Engineer: Which surface does this 87-residue minibinder cover on its target, BOLA2 from flowering plants?

Target: MGVTKEQVESSLTSKLKPSHLEVTDTSGGCGASFVVEIVSEQFEGKRLLERHRLVNAALEEEMKEIHALSIKKAITPEQWKQQQESVEPKSEA

Starting binder: GNSEDEYKEIVEDLEKRFKRVKRIAEKSGSKKFEDVVPDLEELLEELKMALNSGDKEAREKELKQLIEMFADLLTEFFELIKKEKED

A model of the two together, with the target as the first chain:
Amino acid sequence: MGVTKEQVESSLTSKLKPSHLEVTDTSGGCGASFVVEIVSEQFEGKRLLERHRLVNAALEEEMKEIHALSIKKAITPEQWKQQQESVEPKSEA
Amino acid sequence: GNSEDEYKEIVEDLEKRFKRVKRIAEKSGSKKFEDVVPDLEELLEELKMALNSGDKEAREKELKQLIEMFADLLTEFFELIKKEKED
Repeated sequence: MGVTKEQVESSLTSKLKPSHLEVTDTSGGCGASFVVEIVSEQFEGKRLLERHRLVNAALEEEMKEIHALSIKKAITPEQWKQQQESVEPKSEA
Repeated sequence: GNSEDEYKEIVEDLEKRFKRVKRIAEKSGSKKFEDVVPDLEELLEELKMALNSGDKEAREKELKQLIEMFADLLTEFFELIKKEKED
């Protein structure tokens, strides 16, 4: 019935080669909407809008079927590491 | 009105939100906000161009995608403000 989480993960992995990737189906399993967290070296030197465009381009085929795609994070591995060092451990509130 | 009128109202609301973001970024003086303002401005220009497109079906899909990207950037902007206030 719709795009699967695995299809989204496969396309993002293939095209952006992320070091960290989380994809969540926010449509109750219908494949109509997804939220993405992605960490990739390919975002190096790119502004937020360009990073979001890269994600959308990687999912060009899937976007024909998806009603909504939200990008929660689109950062580099260095930015990811800095976030870990700049704040208290995220696993403990 | 029709769906065109509804999208025009949405874009006008997004422009008001952009002006608010711009004012906040200017008062903050933080370099972390420097990139968000021009990114949102670029999206607004694309939204306005899409509103004036002659192909209604392609226009509506493009408008929805651009609105979602705008909302995502707004969310990231306000998260940056939140973290900066917790310094």

Analyst: The binder's second and third helices cover a target helix bearing Leu48, Leu49, His52 and Arg53, the preceding loop with Arg47, and the stretch from Met63 to Ile71, which ends in a strand. All structures and binding outcomes here are computed, not measured.

Engineer: Is the interaction likely to be reinforced by the binder substitutions Asp35Glu/Glu76Thr?

Analyst: Yes, likely reinforced, so this variant becomes the incumbent, our best so far. Asp35 only grazes the target's Arg47, whereas the longer Glu35 lies against it and forms a backbone hydrogen bond. Thr76 keeps the contact with target Leu48 while removing a charge beside it. Either could help.

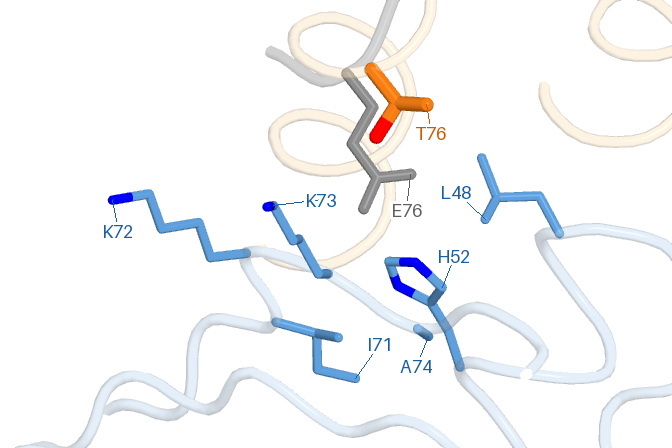
Glu76Thr near target Leu48 and His52, with the old side chain gray, the new orange and target residues blue. Only one of the repeated predictions is pictured each time, with dashes for its possible hydrogen bonds; only those that persist from model to model count as bonds in the text.

Engineer: My colleague thinks Asp39His/Gln65Lys binds more poorly than the incumbent. Is that true?

Analyst: Yes, it is predicted to be far worse, with no reliable placement. Asp39 forms a salt bridge with the target's Arg47 and a hydrogen bond to its Leu49 backbone, while Gln65 hydrogen-bonds to its Asn56. Histidine lacks the negative charge, and lysine cannot accept hydrogen bonds.

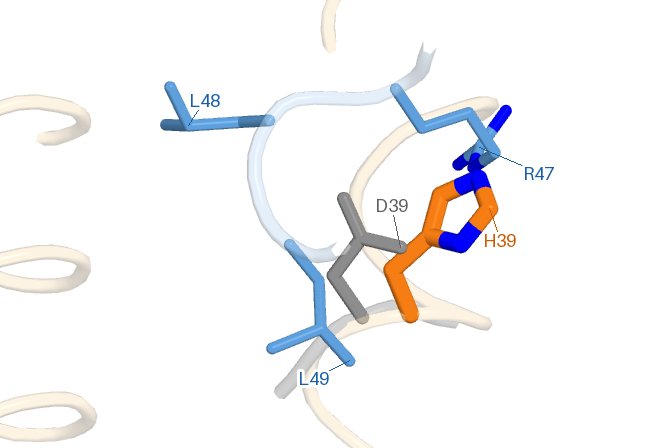
Asp39His laid onto the earlier pose, beside target Arg47, Leu48 and Leu49.

Engineer: Is Glu46Asn/Asp72Gln predicted to bind more strongly?

Analyst: No, it appears weaker. Asn46 gives up the salt bridge to the target's Arg53. Gln72 trades aspartate's hydrogen bonds to target Ser70 and the Ile71 backbone for bonds to Asn56 and the Leu69 backbone, which apparently do not compensate.

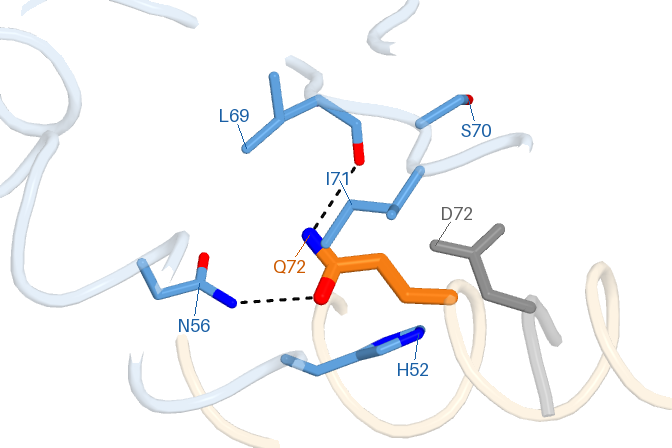
Asp72Gln with target Asn56, Leu69, Ser70 and Ile71.

Engineer: Evaluate Glu42Ile/Gln65Tyr against the incumbent.

Analyst: It probably underperforms by a wide margin. Ile42 still touches the target's Leu49 but cannot pair with Arg53. Tyr65 rests against target Asn56 without glutamine's hydrogen bond and leaves Met63. Both substitutions sacrifice polar interactions.

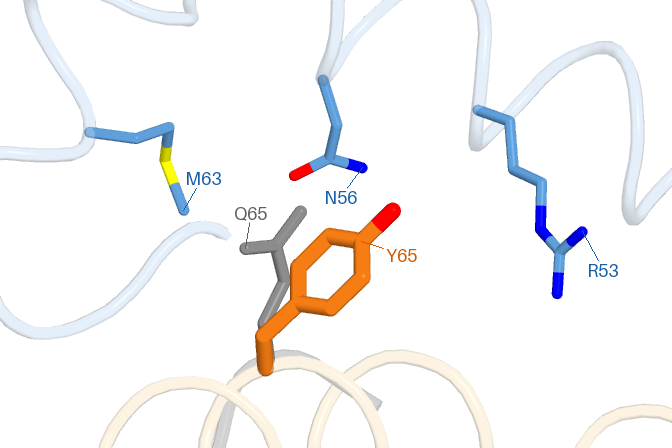
Gln65Tyr with target Arg53, Asn56 and Met63.

Engineer: Is Ala50Leu/Lys64Arg likely to reinforce the interaction?

Analyst: Yes, likely so, and it is the new incumbent. Arg64 reaches the target's His67, where lysine has no steady contact, and binder Lys61 gains a hydrogen bond to the target's Ile66 backbone. Position 50 stays off the interface, though leucine might help indirectly by filling out the helical bundle.

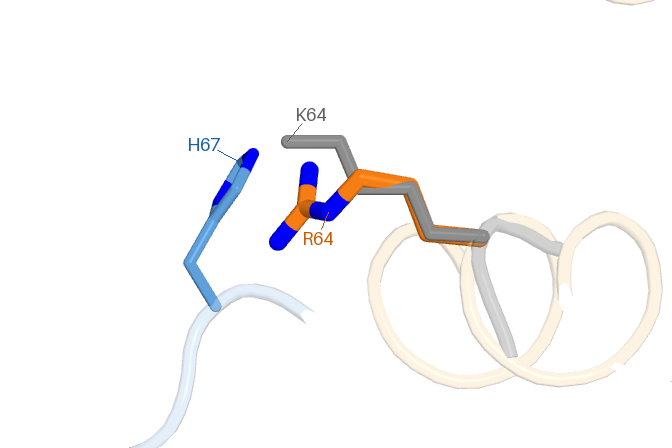
Lys64Arg beside target His67.

Engineer: Is my colleague right that Glu12Lys/Asp39Gln/Glu68Ile/Phe78Met binds more poorly?

Analyst: No, it is predicted to bind more strongly and takes over as incumbent. Ile68 keeps the contact with target Ser70 and adds Ala68, a suitable neighbor for a nonpolar side chain. Gln39 loses the Arg47 salt bridge but retains hydrogen bonds to the target's Leu48 and Leu49 backbone. Binder Arg64 gains one to the His67 backbone. Positions 12 and 78 make no steady contact, and no substitution can be credited alone.

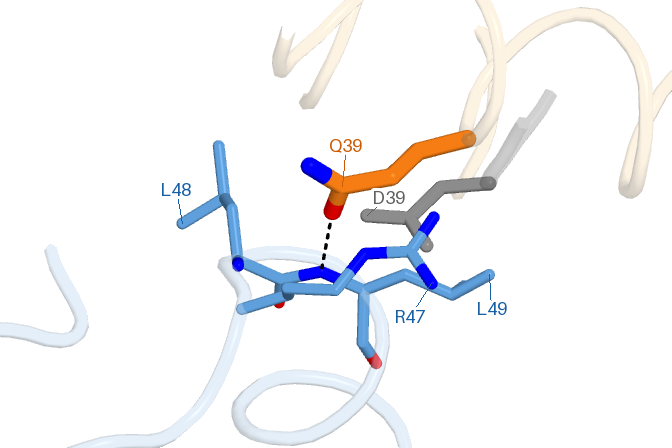
Asp39Gln with target Arg47, Leu48 and Leu49.

Engineer: Is Arg64Met/Asp72Asn predicted to bind more strongly?

Analyst: No, it appears far weaker, and its position is uncertain. Methionine cannot make arginine's hydrogen bonds to the target's His67. Asparagine removes the charge from a side chain that bonds to target Ser70 and the Ile71 backbone.

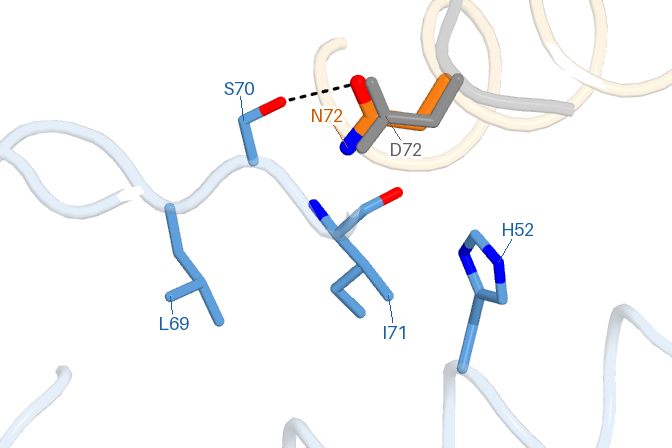
Asp72Asn with target His52, Ser70 and Ile71.

Engineer: How does Glu42Ile/Leu43Tyr compare with the incumbent?

Analyst: It probably falls far short, yielding no dependable complex. Both original residues touch the target's Leu49. Isoleucine again removes the acid that pairs with target Arg53, and tyrosine may be too bulky for leucine's place.

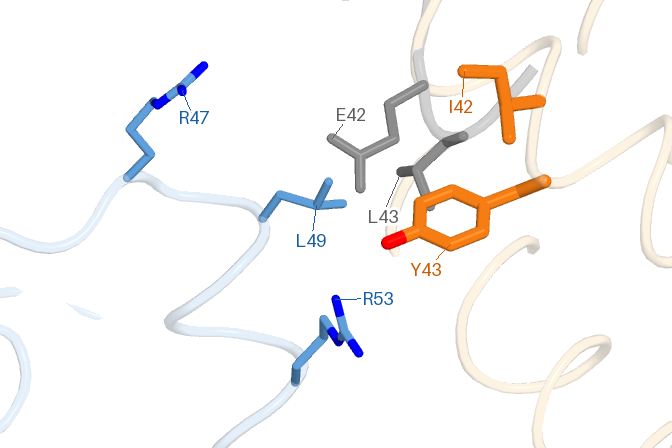
Glu42Ile/Leu43Tyr with target Arg47, Leu49 and Arg53.

Engineer: Would Ser3Met/Asp72Asn reinforce the interaction?

Analyst: No, it is likely badly undermined, with no convincing docking. Ser3, in the first helix, has no steady target contact, so suspicion falls on Asn72 again. Despite its similar shape, an amide is a weaker hydrogen-bond acceptor than a carboxylate, which may matter at the target's Ser70 and Ile71.

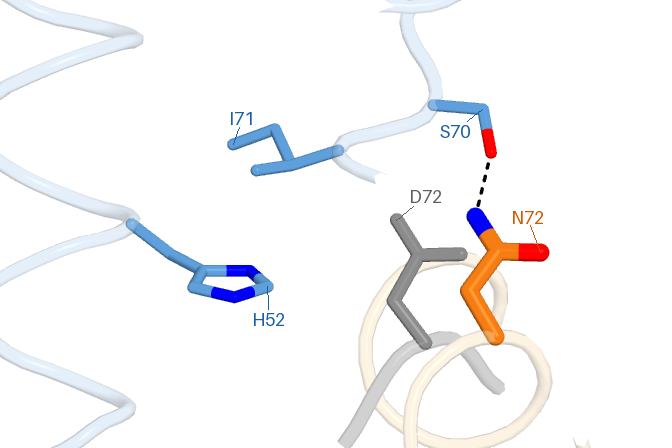
Asp72Asn beside target His52, Ser70 and Ile71.

Engineer: My colleague expects Pro38Gln/Gln65Ile to bind more poorly. Do you agree?

Analyst: Yes, the prediction is much poorer, and the binder shifts. Ile65 touches the target's Asn56 but cannot make glutamine's hydrogen bonds to it or to the Leu69 backbone. Binder Lys61 and Arg64 also lose bonds to the target backbone. Position 38 has no steady contact either way, making Ile65 the likelier cause.

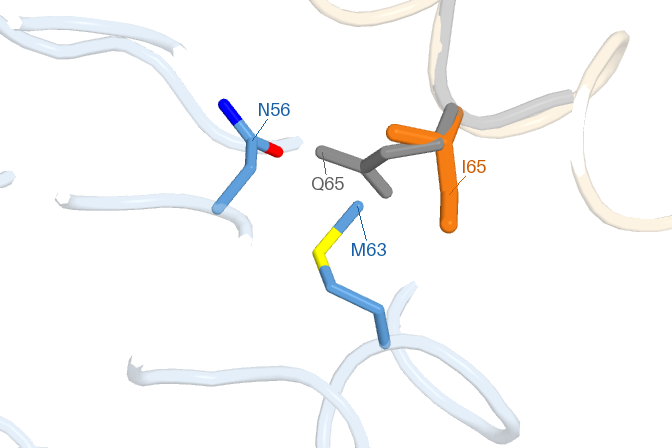
Gln65Ile near target Asn56 and Met63, with the old binder laid onto the new pose.

Engineer: Is Gln39Leu/Leu73Tyr predicted to bind more strongly?

Analyst: No, it appears much weaker and cannot be placed reliably. Leucine's side chain cannot hydrogen-bond to the target's Leu48 and Leu49 backbone as Gln39 does. Leu73 nestles among those leucines and target His52, where tyrosine may not fit.

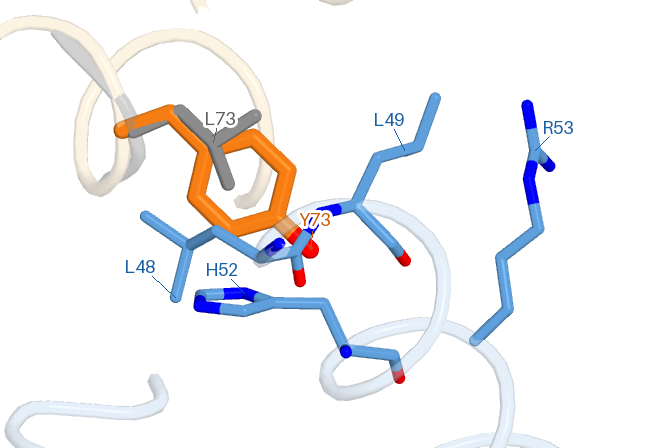
Leu73Tyr laid onto the earlier pose, among target Leu48, Leu49 and His52.

Engineer: Evaluate Pro38Glu/Gln39Asp against the incumbent.

Analyst: It probably outperforms the incumbent, and replaces it. Glu38 forms a salt bridge with the target's Arg47, where proline has no steady contact. The restored Asp39 pairs with that arginine too and keeps the backbone hydrogen bonds. Aspartate suits the start of a helix, where backbone NH groups are exposed. These gains seem to outweigh binder Gln65 losing its bond to target Asn56.

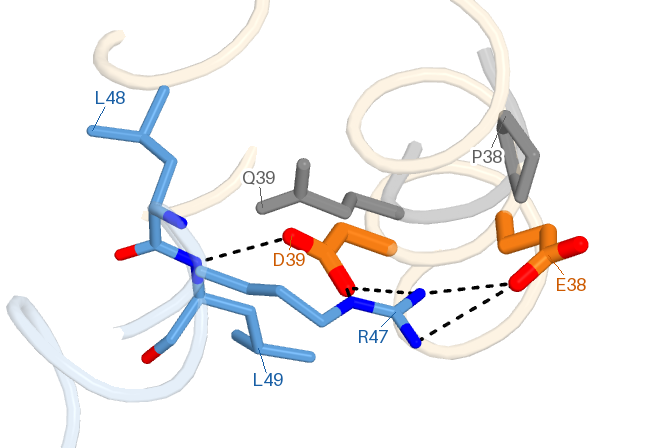
Pro38Glu/Gln39Asp with target Arg47, Leu48 and Leu49.

Engineer: Is the interaction likely to be reinforced by Glu35Pro/Asp39Glu?

Analyst: No, likely undermined. Pro35 loses glutamate's contact and hydrogen bond with the target's Arg47. Glu39 keeps the backbone bonds but, although still acidic, loses the salt bridge, suggesting that length matters alongside charge.

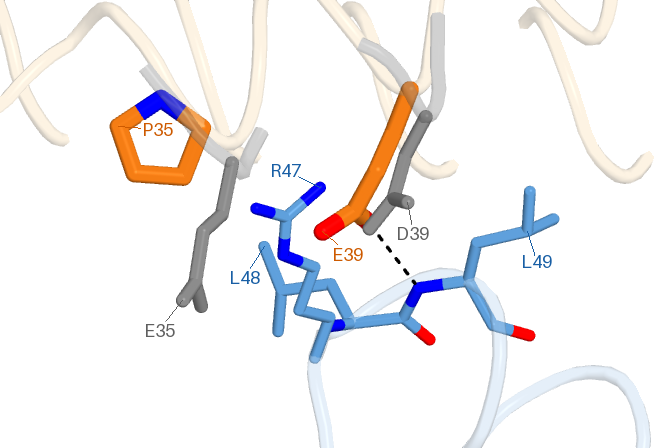
Glu35Pro/Asp39Glu with target Arg47, Leu48 and Leu49.

Engineer: Does Leu73Ile/Thr76Lys bind more poorly, as my colleague suspects?

Analyst: No, predicted binding is comparable, so the incumbent stays. Ile73, the same size as leucine, still touches the target's Leu48, Leu49 and His52. Lys76 loses threonine's contact with Leu48, at little apparent net cost.

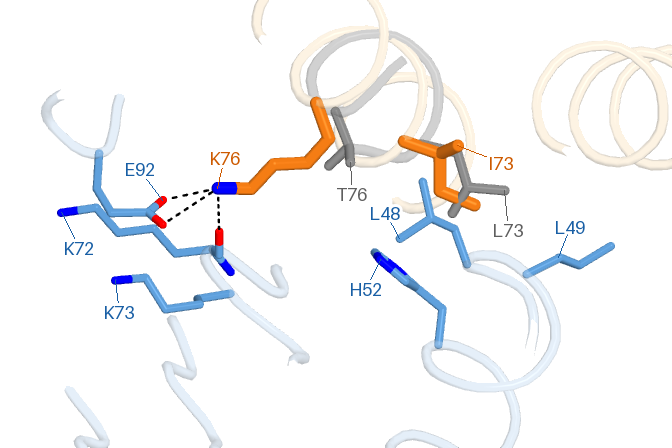
Leu73Ile/Thr76Lys with target Leu48, Leu49 and His52.

Engineer: Is Ile68Tyr/Leu73Trp predicted to bind more strongly?

Analyst: No, it appears far weaker, with no trustworthy arrangement. Ile68 lies against the target's Ala68 and Ser70, and Leu73 against its leucine pair and His52. Large rings may crowd either site, consistent with the earlier Tyr73 variant.

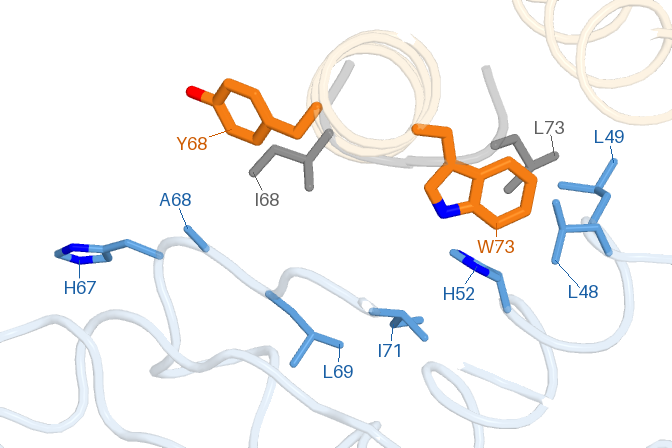
Ile68Tyr/Leu73Trp with target Leu48, Leu49, His52 and Ala68.

Engineer: How does Asp39Phe/Glu42Val compare with the incumbent?

Analyst: It probably does far worse, and no credible binding mode emerges. These nonpolar side chains can replace neither the salt bridges to the target's Arg47 and Arg53 nor aspartate's hydrogen bonds to the target backbone.

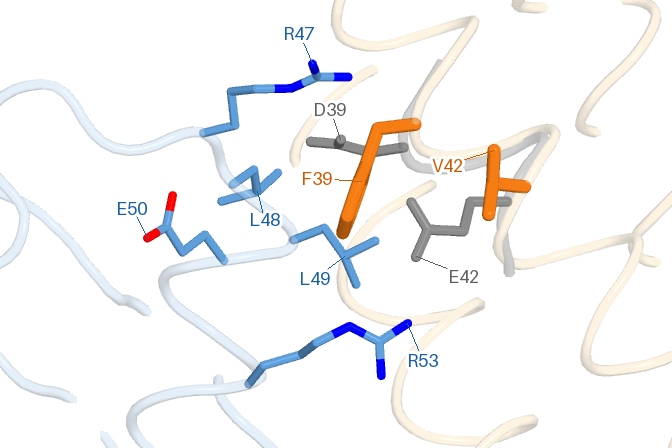
Asp39Phe/Glu42Val laid onto the earlier pose, near target Arg47, Leu49 and Arg53.

Engineer: Is Asp39Tyr/Arg64Ser likely to reinforce the interaction?

Analyst: No, it is likely severely undermined, leaving the placement unresolved. Tyrosine puts an uncharged ring where aspartate engages the target's Arg47 and nearby backbone. Serine is probably too short to reproduce arginine's bond to the target's His67 backbone.

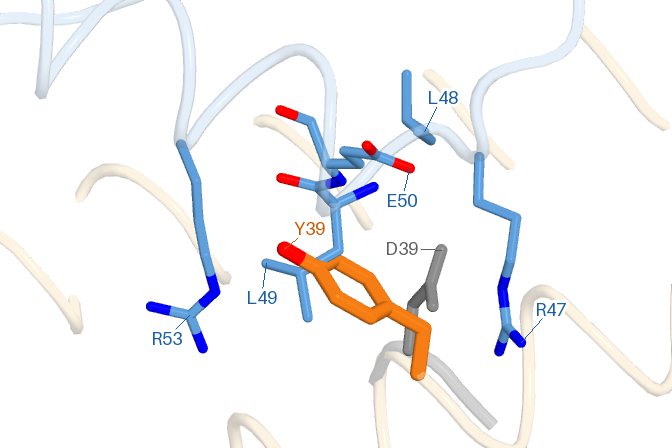
Asp39Tyr laid onto the earlier pose, beside target Arg47, Leu48 and Leu49.

Engineer: Which design is best overall?

Analyst: The incumbent, carrying Glu12Lys/Asp35Glu/Pro38Glu/Ala50Leu/Lys64Arg/Glu68Ile/Glu76Thr/Phe78Met. It is predicted to bind far better than the starting binder, with a confidently modelled interface.

Final binder: GNSEDEYKEIVKDLEKRFKRVKRIAEKSGSKKFEEVVEDLEELLEELKMLLNSGDKEAREKELRQLIIMFADLLTTFMELIKKEKED

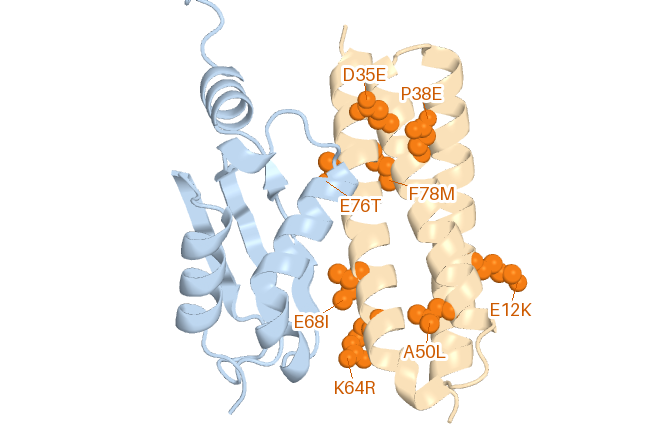
The final complex, with the target pale blue, the binder pale orange and side chains that differ from the start as orange spheres.

Engineer: What does this target want from a binder?

Analyst: The predictions favor acids along the binder's second helix: Glu35, Glu38 and Asp39 at the target's Arg47, and Glu42 and Glu46 at its Arg53. Position 39 also needs to accept hydrogen bonds from the target backbone. Glutamine can, but the best design uses aspartate.

On the third helix, they favor Lys61, Arg64, Gln65 and Asp72 bonding to the target backbone between Met63 and Ile71, with Asp72 also engaging Ser70. Medium-sized aliphatic side chains suit the rest: Leu43 and leucine or isoleucine at 73 against the target's leucine patch, and Ile68 against its strand.

Since every variant combines substitutions, individual preferences are inferences. Still, the predictions argue against aromatic rings at 39, 43, 65, 68 and 73, nonpolar residues at 39, 42, 64 and 65, and amides in place of Asp72.